The target is a bacterial TIGR02646 family protein.

Target sequence: MRRINKKQGTEPQELISWKRTNPRGIYADLTEIERKAIRHQCTTEQFYICAYCGKAISGSDSDTMNEHVEARRIAPNRSLDLGNIVASCNTSNQCDDSHASQVLPLTPLMPECETELNYSLSGRVSGTTERANIAIKVLNLGDTERNNRSLVIARNQTGSF

Starting minibinder: NEKEEKDTVLSNFHEELSFKISEKYGIRRDKVDLMLGDFIKELRKNASLKEAIKIKEEILNAV

Backbone model:
């Protein structure tokens, strides 16, 4: 999990236009046009890596999901808040798929995700806090060394920030 | 208020149904969510709160 700095007031033009004609709309009302624009913007903000496991993603619907960090069921008023949406891989039983509608107590929107998660040289993740360990379980990040290896590789490639 | 409660029920139904269909048929959840959009919109427009709760329970139990 790597911290994502969301830029305020930056939305894809497709979403801006849609909101103007749909002032009471929610995420579920979006067409593929707006969903694709959100996915692409989140993916580029994240340098083409999954917000949770650091696996390479393209922003296409074949490998990338629009992930609500606070699930829509928990925070329905944030369903169109880009500050609450990240790009996740679609790996089964991991990241977006494992998160589902659960509470996520440590998130990539929090600076503490960089200090409360430790990575071994093999890419195995562990938490220094109870909330970090809960987040590993909710996202299923600790079950495979292979997935965490992608995050270690991504850090080495972008280690200068 | 009854309108706000209905909107919550239908939003939860949309998510839960999308998850169940995605798990059952292996279709990615975002695509199922999109496919169900018109159905949920029609329920929001046409169903009462009592009808929405009943439809939610019946369909979720059937899937």
């Amino acid at each position: 999990m790597r911290r994502i700095n969301k830029k305020q007031g930056t939305e894809p033009q497709e979403l801006i236009s849609w909101k103007r004609t749909n002032p009471r709309g929610i995420y579920a009302d979006l067409t593929e046009i707006e969903r694709k624009a959100i996915r692409h913007q989140c993916t580029t903000e994240q340098f083409y890596i999954c917000a949770y496991c650091g696996k390479a993603i393209s922003g296409s619907d074949s490998d990338t999901m629009n992930e609500h960090v606070e699930a829509r069921r928990i925070a329905p008023n944030r369903s169109l808040d880009l500050g609450n949406i990240v790009a996740s891989c679609n790996t089964s039983n991991q990241c977006d798929d494992s998160h589902a509608s659960q509470v996520l107590p440590l998130t990539p929107l929090m600076p503490e995700c960089e200090t409360e998660l430790n990575y071994s040289l093999s890419g195995r993740v562990s938490g220094t806090t109870e909330r970090a360990n809960i987040a590993i379980k909710v996202l299923n990040l600790g079950d495979t060394e292979r997935n965490n290896r992608s995050l270690v590789i991504a850090r080495n490639q972008t280690g200068s920030f | 208020n009854e309108k706000e409660e209905k909107d919550t029920v239908l939003s939860n139904f949309h998510e839960e149904l999308s998850f169940k269909i995605s798990e059952k048929y292996g279709i990615r959840r975002d695509k199922v969510d999109l496919m169900l959009g018109d159905f949920i919109k029609e329920l929001r427009k046409n169903a009462s709160l009592k009808e929405a709760i009943k439809i939610k329970e019946e369909i979720l139990n059937a899937v």

All structures and binding outcomes here are computed predictions, not measurements.

## Candidate 1

Q: Binder Glu23, in helix 1, has no steady target contact. Glu23Ala is predicted to impair recognition. True?

A: True. No reliable pose emerges, and the contacts do not explain why. The starting design remains the reference, the best so far.

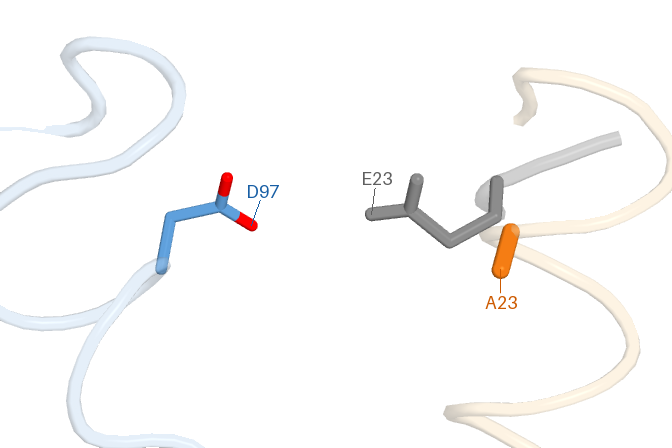
Glu23Ala with target Asp97, showing the old side chain in gray, the new in orange and the target in blue. Here and below, any dashes link polar atoms that lie close in one sampled model; a bond that most other predictions lack is treated as absent in the text.

## Candidate 2

Q: Binder Leu34, in helix 2, rests against target Thr31, Glu32 and Arg35. Does Leu34Glu weaken predicted binding?

A: Yes, and the pose becomes uncertain. The new negative charge may be repelled by target Glu32.

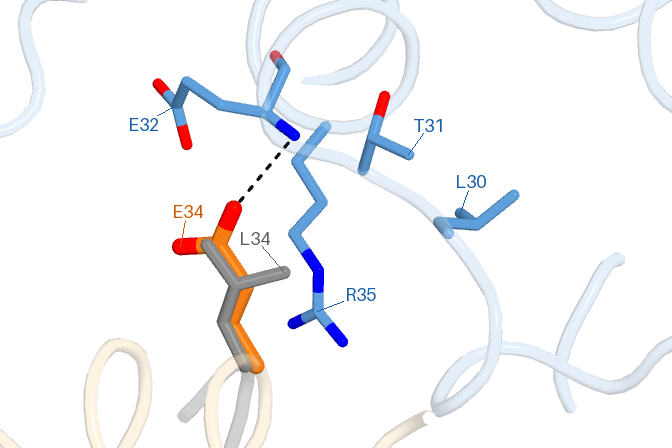
Leu34Glu with target Thr31, Glu32 and Arg35.

## Candidate 3

Q: Binder Asp33, in helix 2, forms salt bridges with target Arg35 and Arg72. Is Asp33Trp predicted to bind more tightly or loosely?

A: More loosely, without a dependable pose. Tryptophan lacks the negative charge that probably holds these arginines.

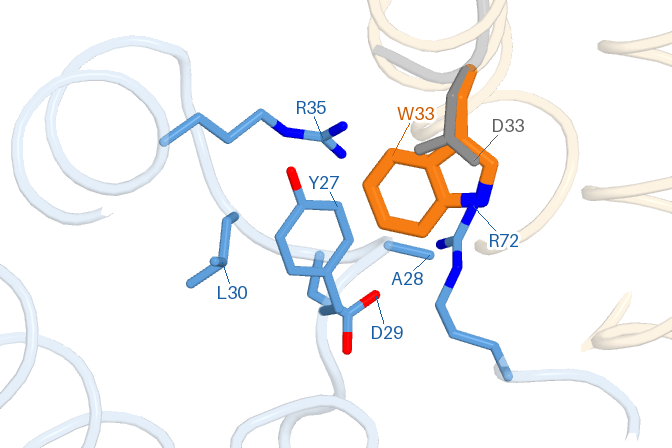
Asp33Trp, overlaid on the earlier pose, with target Arg35 and Arg72.

## Candidate 4

Q: Asp33Tyr replaces the same arginine-bridging aspartate. Which describes it better, a stronger or weaker predicted binder?

A: A weaker one, with uncertain placement. Tyrosine's hydroxyl can hydrogen-bond, but apparently cannot stand in for a carboxylate.

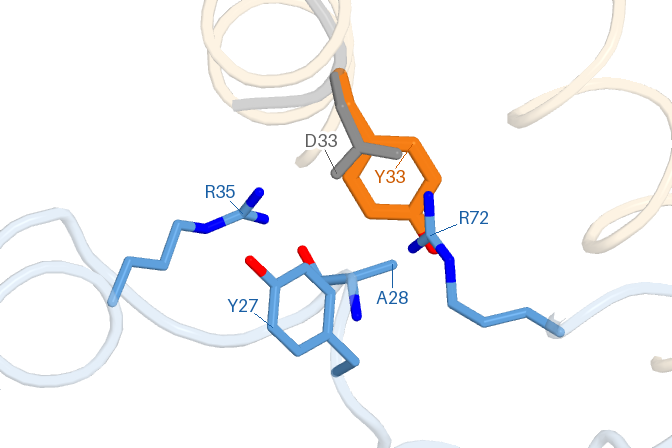
Asp33Tyr, overlaid on the earlier pose, with target Arg35 and Arg72.

## Candidate 5

Q: Binder Arg28, in a loop, lies against target Asp61, hydrogen-bonds to the backbone of Asp61 and Thr64, and sits near the like-charged Arg39. Arg28Gln is expected to impair recognition. True?

A: True, and no clear pose results. Arginine's reach and hydrogen bonding probably outweigh any repulsion from Arg39.

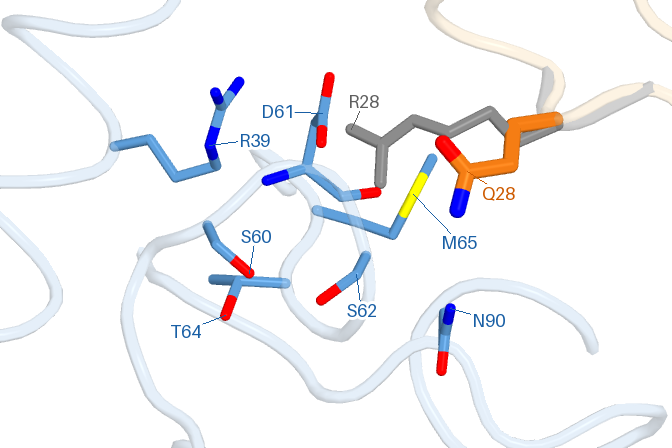
Arg28Gln, overlaid on the earlier pose, with target Arg39, Asp61 and Thr64.

## Candidate 6

Q: Binder Glu16, in helix 1, has no lasting target contact. Does Glu16Asp weaken predicted binding?

A: No, it strengthens it greatly. Asp16 forms a salt bridge with target Arg73, perhaps because the shorter side chain positions its charge better. This candidate becomes the reference.

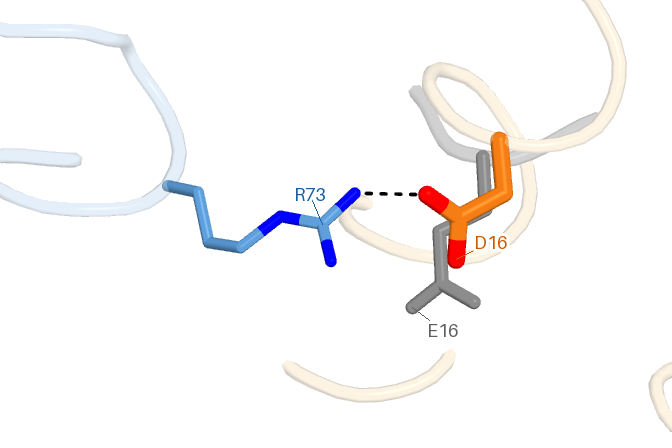
Glu16Asp with target Arg73.

## Candidate 7

Q: Binder His14, in helix 1, only grazes target Ala28. Relative to the reference, is His14Met a tighter or looser predicted binder?

A: Much looser, with no reliable pose. So light a contact hardly explains this, though histidine's ring or polarity may matter.

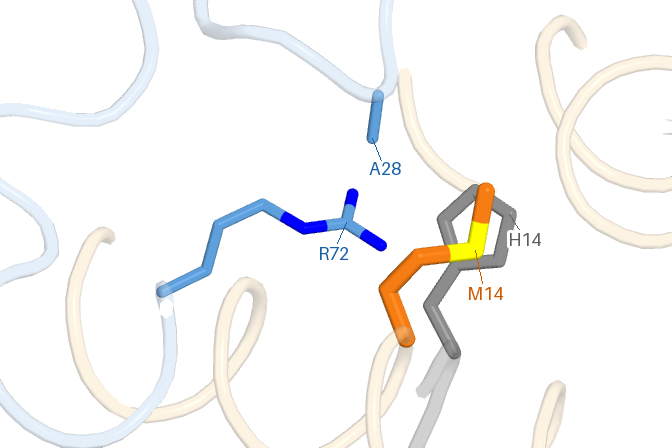
His14Met with target Ala28 and Arg72.

## Candidate 8

Q: Binder Arg29, in helix 2, touches target Met65 and forms salt bridges with Asp96 and Asp97. Is Arg29Trp a stronger or weaker predicted binder?

A: Neither; it is about equivalent, and the reference stays. Trp29 still touches Met65 and hydrogen-bonds to Asp96, while binder Glu15 gains a salt bridge with target Arg73. Positive charge appears dispensable at position 29.

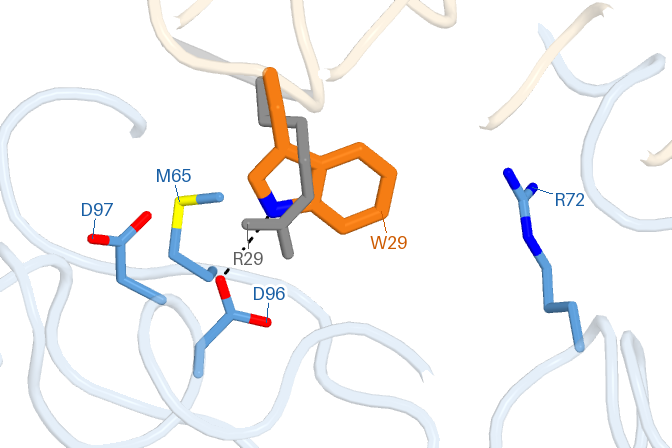
Arg29Trp with target Met65, Asp96 and Asp97.

## Candidate 9

Q: Binder Glu15, in helix 1, lies along target Arg72 and forms a salt bridge with it. Glu15Trp is predicted to impair recognition. True?

A: True. Trp15 spreads across target Arg72, Arg73 and Ala100, but the salt bridge goes, as does another between binder Asp30 and target Arg35. Broader packing seemingly cannot replace an acid beside these arginines.

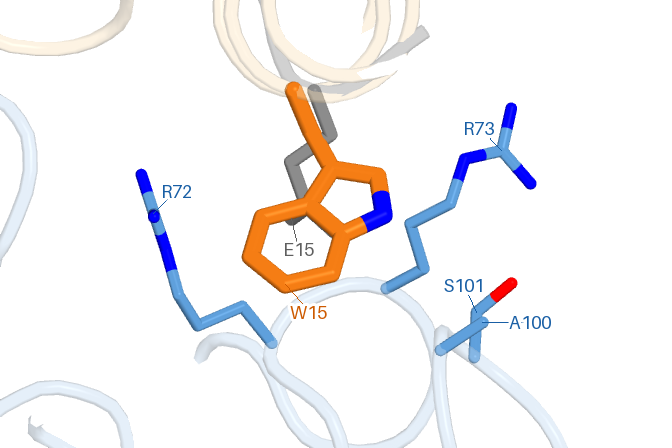
Glu15Trp with target Arg72, Arg73 and Ala100.

## Candidate 10

Q: Binder Leu34 still contacts target Thr31, Glu32 and Arg35. Does Leu34Trp weaken predicted binding?

A: No, it is essentially unchanged, and the reference stays. Trp34 meets the same residues, suggesting there is room for a large ring.

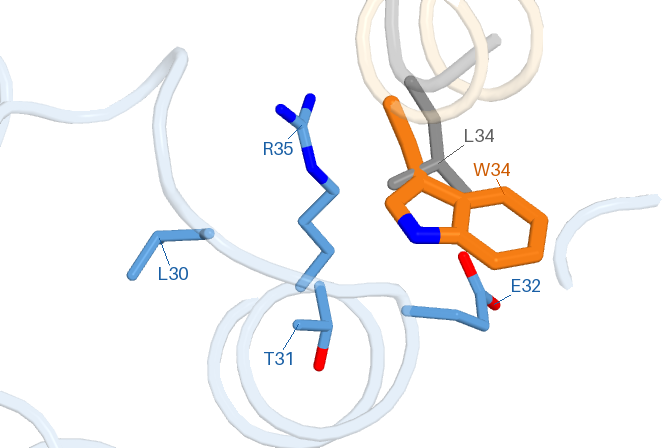
Leu34Trp with target Thr31, Glu32 and Arg35.

## Candidate 11

Q: Binder Asp33 pairs with target Arg35 and Arg72. Is Asp33Glu expected to bind more tightly or loosely?

A: Much more tightly. Glu33 keeps both salt bridges and also nestles against target Ala28, although binder Asp30 loses its bonds to target Tyr27 and Arg35. The extra methylene probably improves the fit while preserving the charge. This becomes the reference, carrying Asp16 and Glu33.

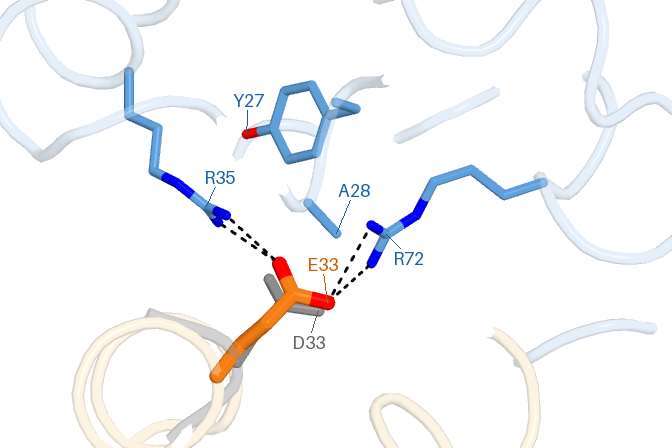
Asp33Glu with target Ala28, Arg35 and Arg72.

## Candidate 12

Q: Leu34Pro replaces the binder leucine lying on target Thr31, Glu32 and Arg35. Is it a stronger or weaker predicted binder?

A: A weaker one, despite new salt bridges from binder Asp30 and Lys31. Pro34 reaches only Arg35, and proline may also distort the helix.

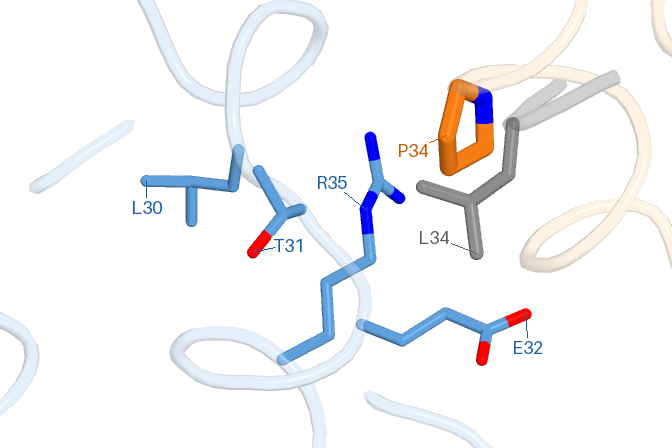
Leu34Pro with target Thr31, Glu32 and Arg35.

## Candidate 13

Q: Leu34Phe changes the same leucine over target Thr31, Glu32 and Arg35. It is expected to impair recognition. True?

A: True, severely. Phe34 touches only Thr31, and binder Glu15 no longer rests on target Arg72. Since tryptophan is tolerated, albeit before Asp33Glu, incomplete coverage of the patch seems a likelier cause than bulk.

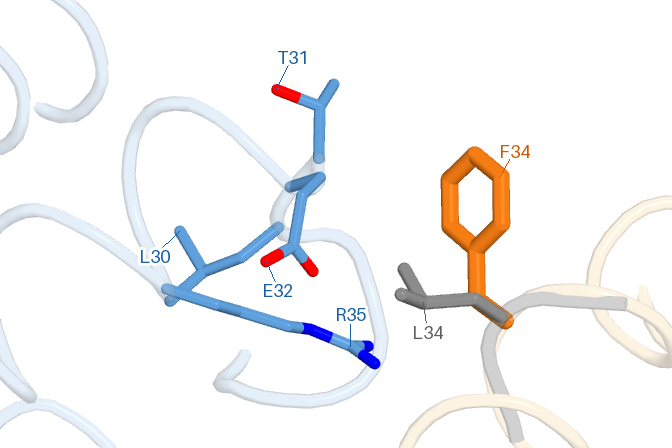
Leu34Phe with target Thr31, Glu32 and Arg35.

## Candidate 14

Q: In the current reference, binder Glu15 leans on target Arg72 without a salt bridge. Does Glu15Ala weaken predicted binding?

A: Yes. Ala15 merely brushes target Arg73, though binder Asn12 gains a hydrogen bond to that arginine. As with tryptophan, losing negative charge near the arginines may contribute, here alongside lost packing.

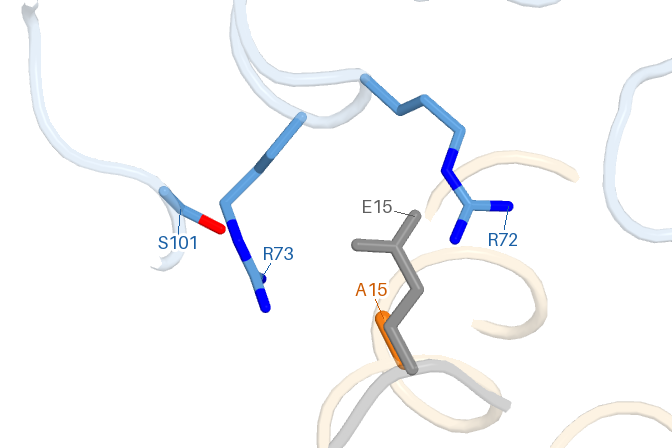
Glu15Ala with target Arg72 and Arg73.

## Candidate 15

Q: Binder Asp30, in helix 2, sits against target Met65. Is Asp30Met a tighter or looser predicted binder?

A: Far looser. The binder adopts a different pose, where Met30 has no steady target contact. A longer, nonpolar side chain may not suit the original site.

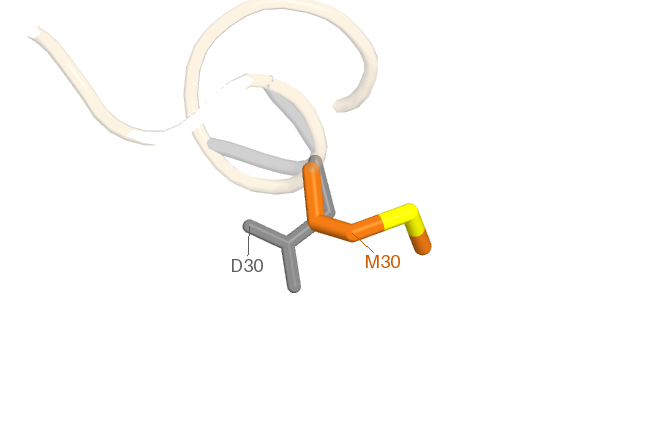
Asp30Met, with the old binder overlaid on the new pose and no target residue close enough to draw.

## Candidate 16

Q: Binder Glu33 touches target Ala28 and bridges Arg35 and Arg72. Is Glu33Met a stronger or weaker predicted binder?

A: A much weaker one, lacking a dependable pose. Methionine offers similar length without charge, so every variant here points to the need for a carboxylate.

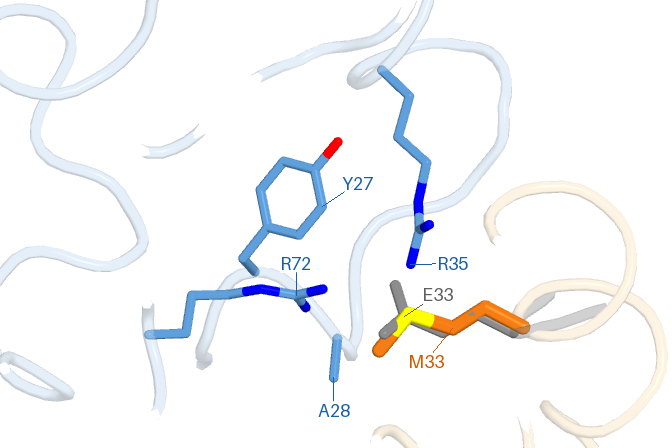
Glu33Met with target Ala28, Arg35 and Arg72.

## Candidate 17

Q: Asp30Gly removes the binder side chain lying against target Met65. It is predicted to impair recognition. True?

A: True. Gly30 only skims target Arg35 and Met65, and binder Arg28 loses its hydrogen bond to the target Thr64 backbone. Taken with methionine, this suggests that aspartate's shape or charge helps seat this region.

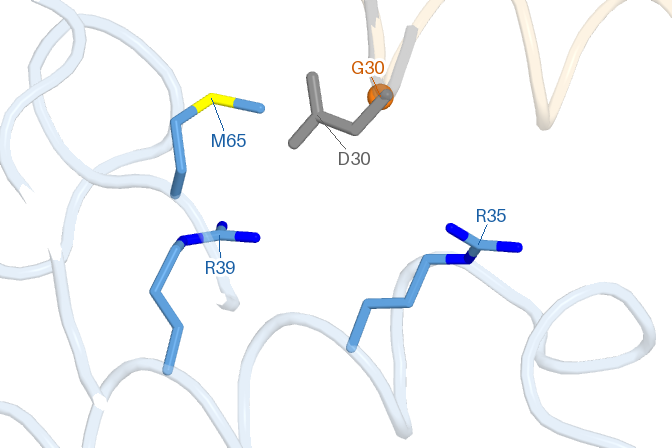
Asp30Gly with target Arg35 and Met65.

## Candidate 18

Q: Binder Arg29 forms salt bridges with target Asp96 and Asp97. Does Arg29Leu weaken predicted binding?

A: No, it strengthens it, and this becomes the reference. Leu29 makes only glancing contact with target Arg72, but binder Glu4 gains a salt bridge with target Arg24, and binder Ser11 meets target Ile26. The benefit may come from this resettling of helix 1, which tryptophan does not produce.

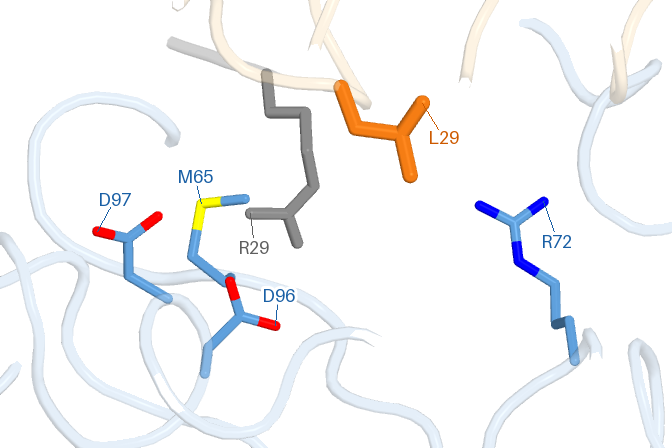
Arg29Leu with target Arg72, Asp96 and Asp97.

## What the predictions favor

Candidate 18 is the best overall. It combines Glu16Asp, Asp33Glu and Arg29Leu, and is predicted to bind far better than the starting design, with a confidently modelled interface.

Final sequence: NEKEEKDTVLSNFHEDLSFKISEKYGIRLDKVELMLGDFIKELRKNASLKEAIKIKEEILNAV

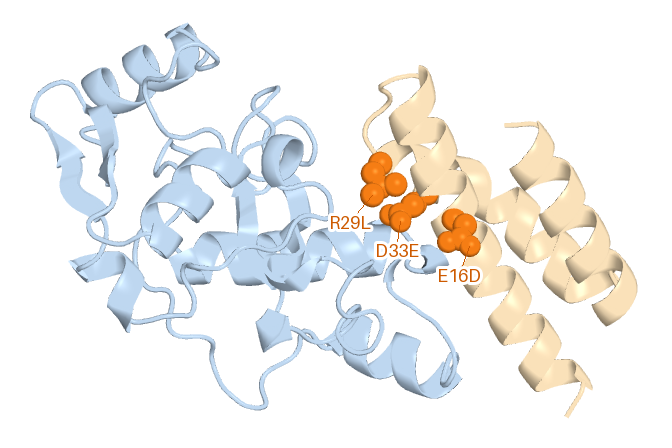
The final complex, with the target pale blue, the binder pale orange and the substituted side chains as orange spheres.

The predictions chiefly favor acids placed against the target's arginines. Binder position 33 needs a carboxylate, preferably glutamate, between target Arg35 and Arg72. Aspartate suits position 16, facing Arg73, and Glu15 pairs with both Arg72 and Arg73 in the final model.

They also favor keeping binder Arg28, which hydrogen-bonds to the target Asp61 backbone, and His14, which finally hydrogen-bonds to target Ala28 and Asp29. Binder Asp30 and Glu23 are worth retaining, though their roles are less clear. Position 34 needs a side chain covering target Thr31, Glu32 and Arg35, as leucine and tryptophan do. Position 29 does best with leucine and needs no charge.

The predictions disfavor uncharged replacements at binder positions 15, 30 and 33, methionine at 14, glutamine at 28, and glutamate, proline or phenylalanine at 34.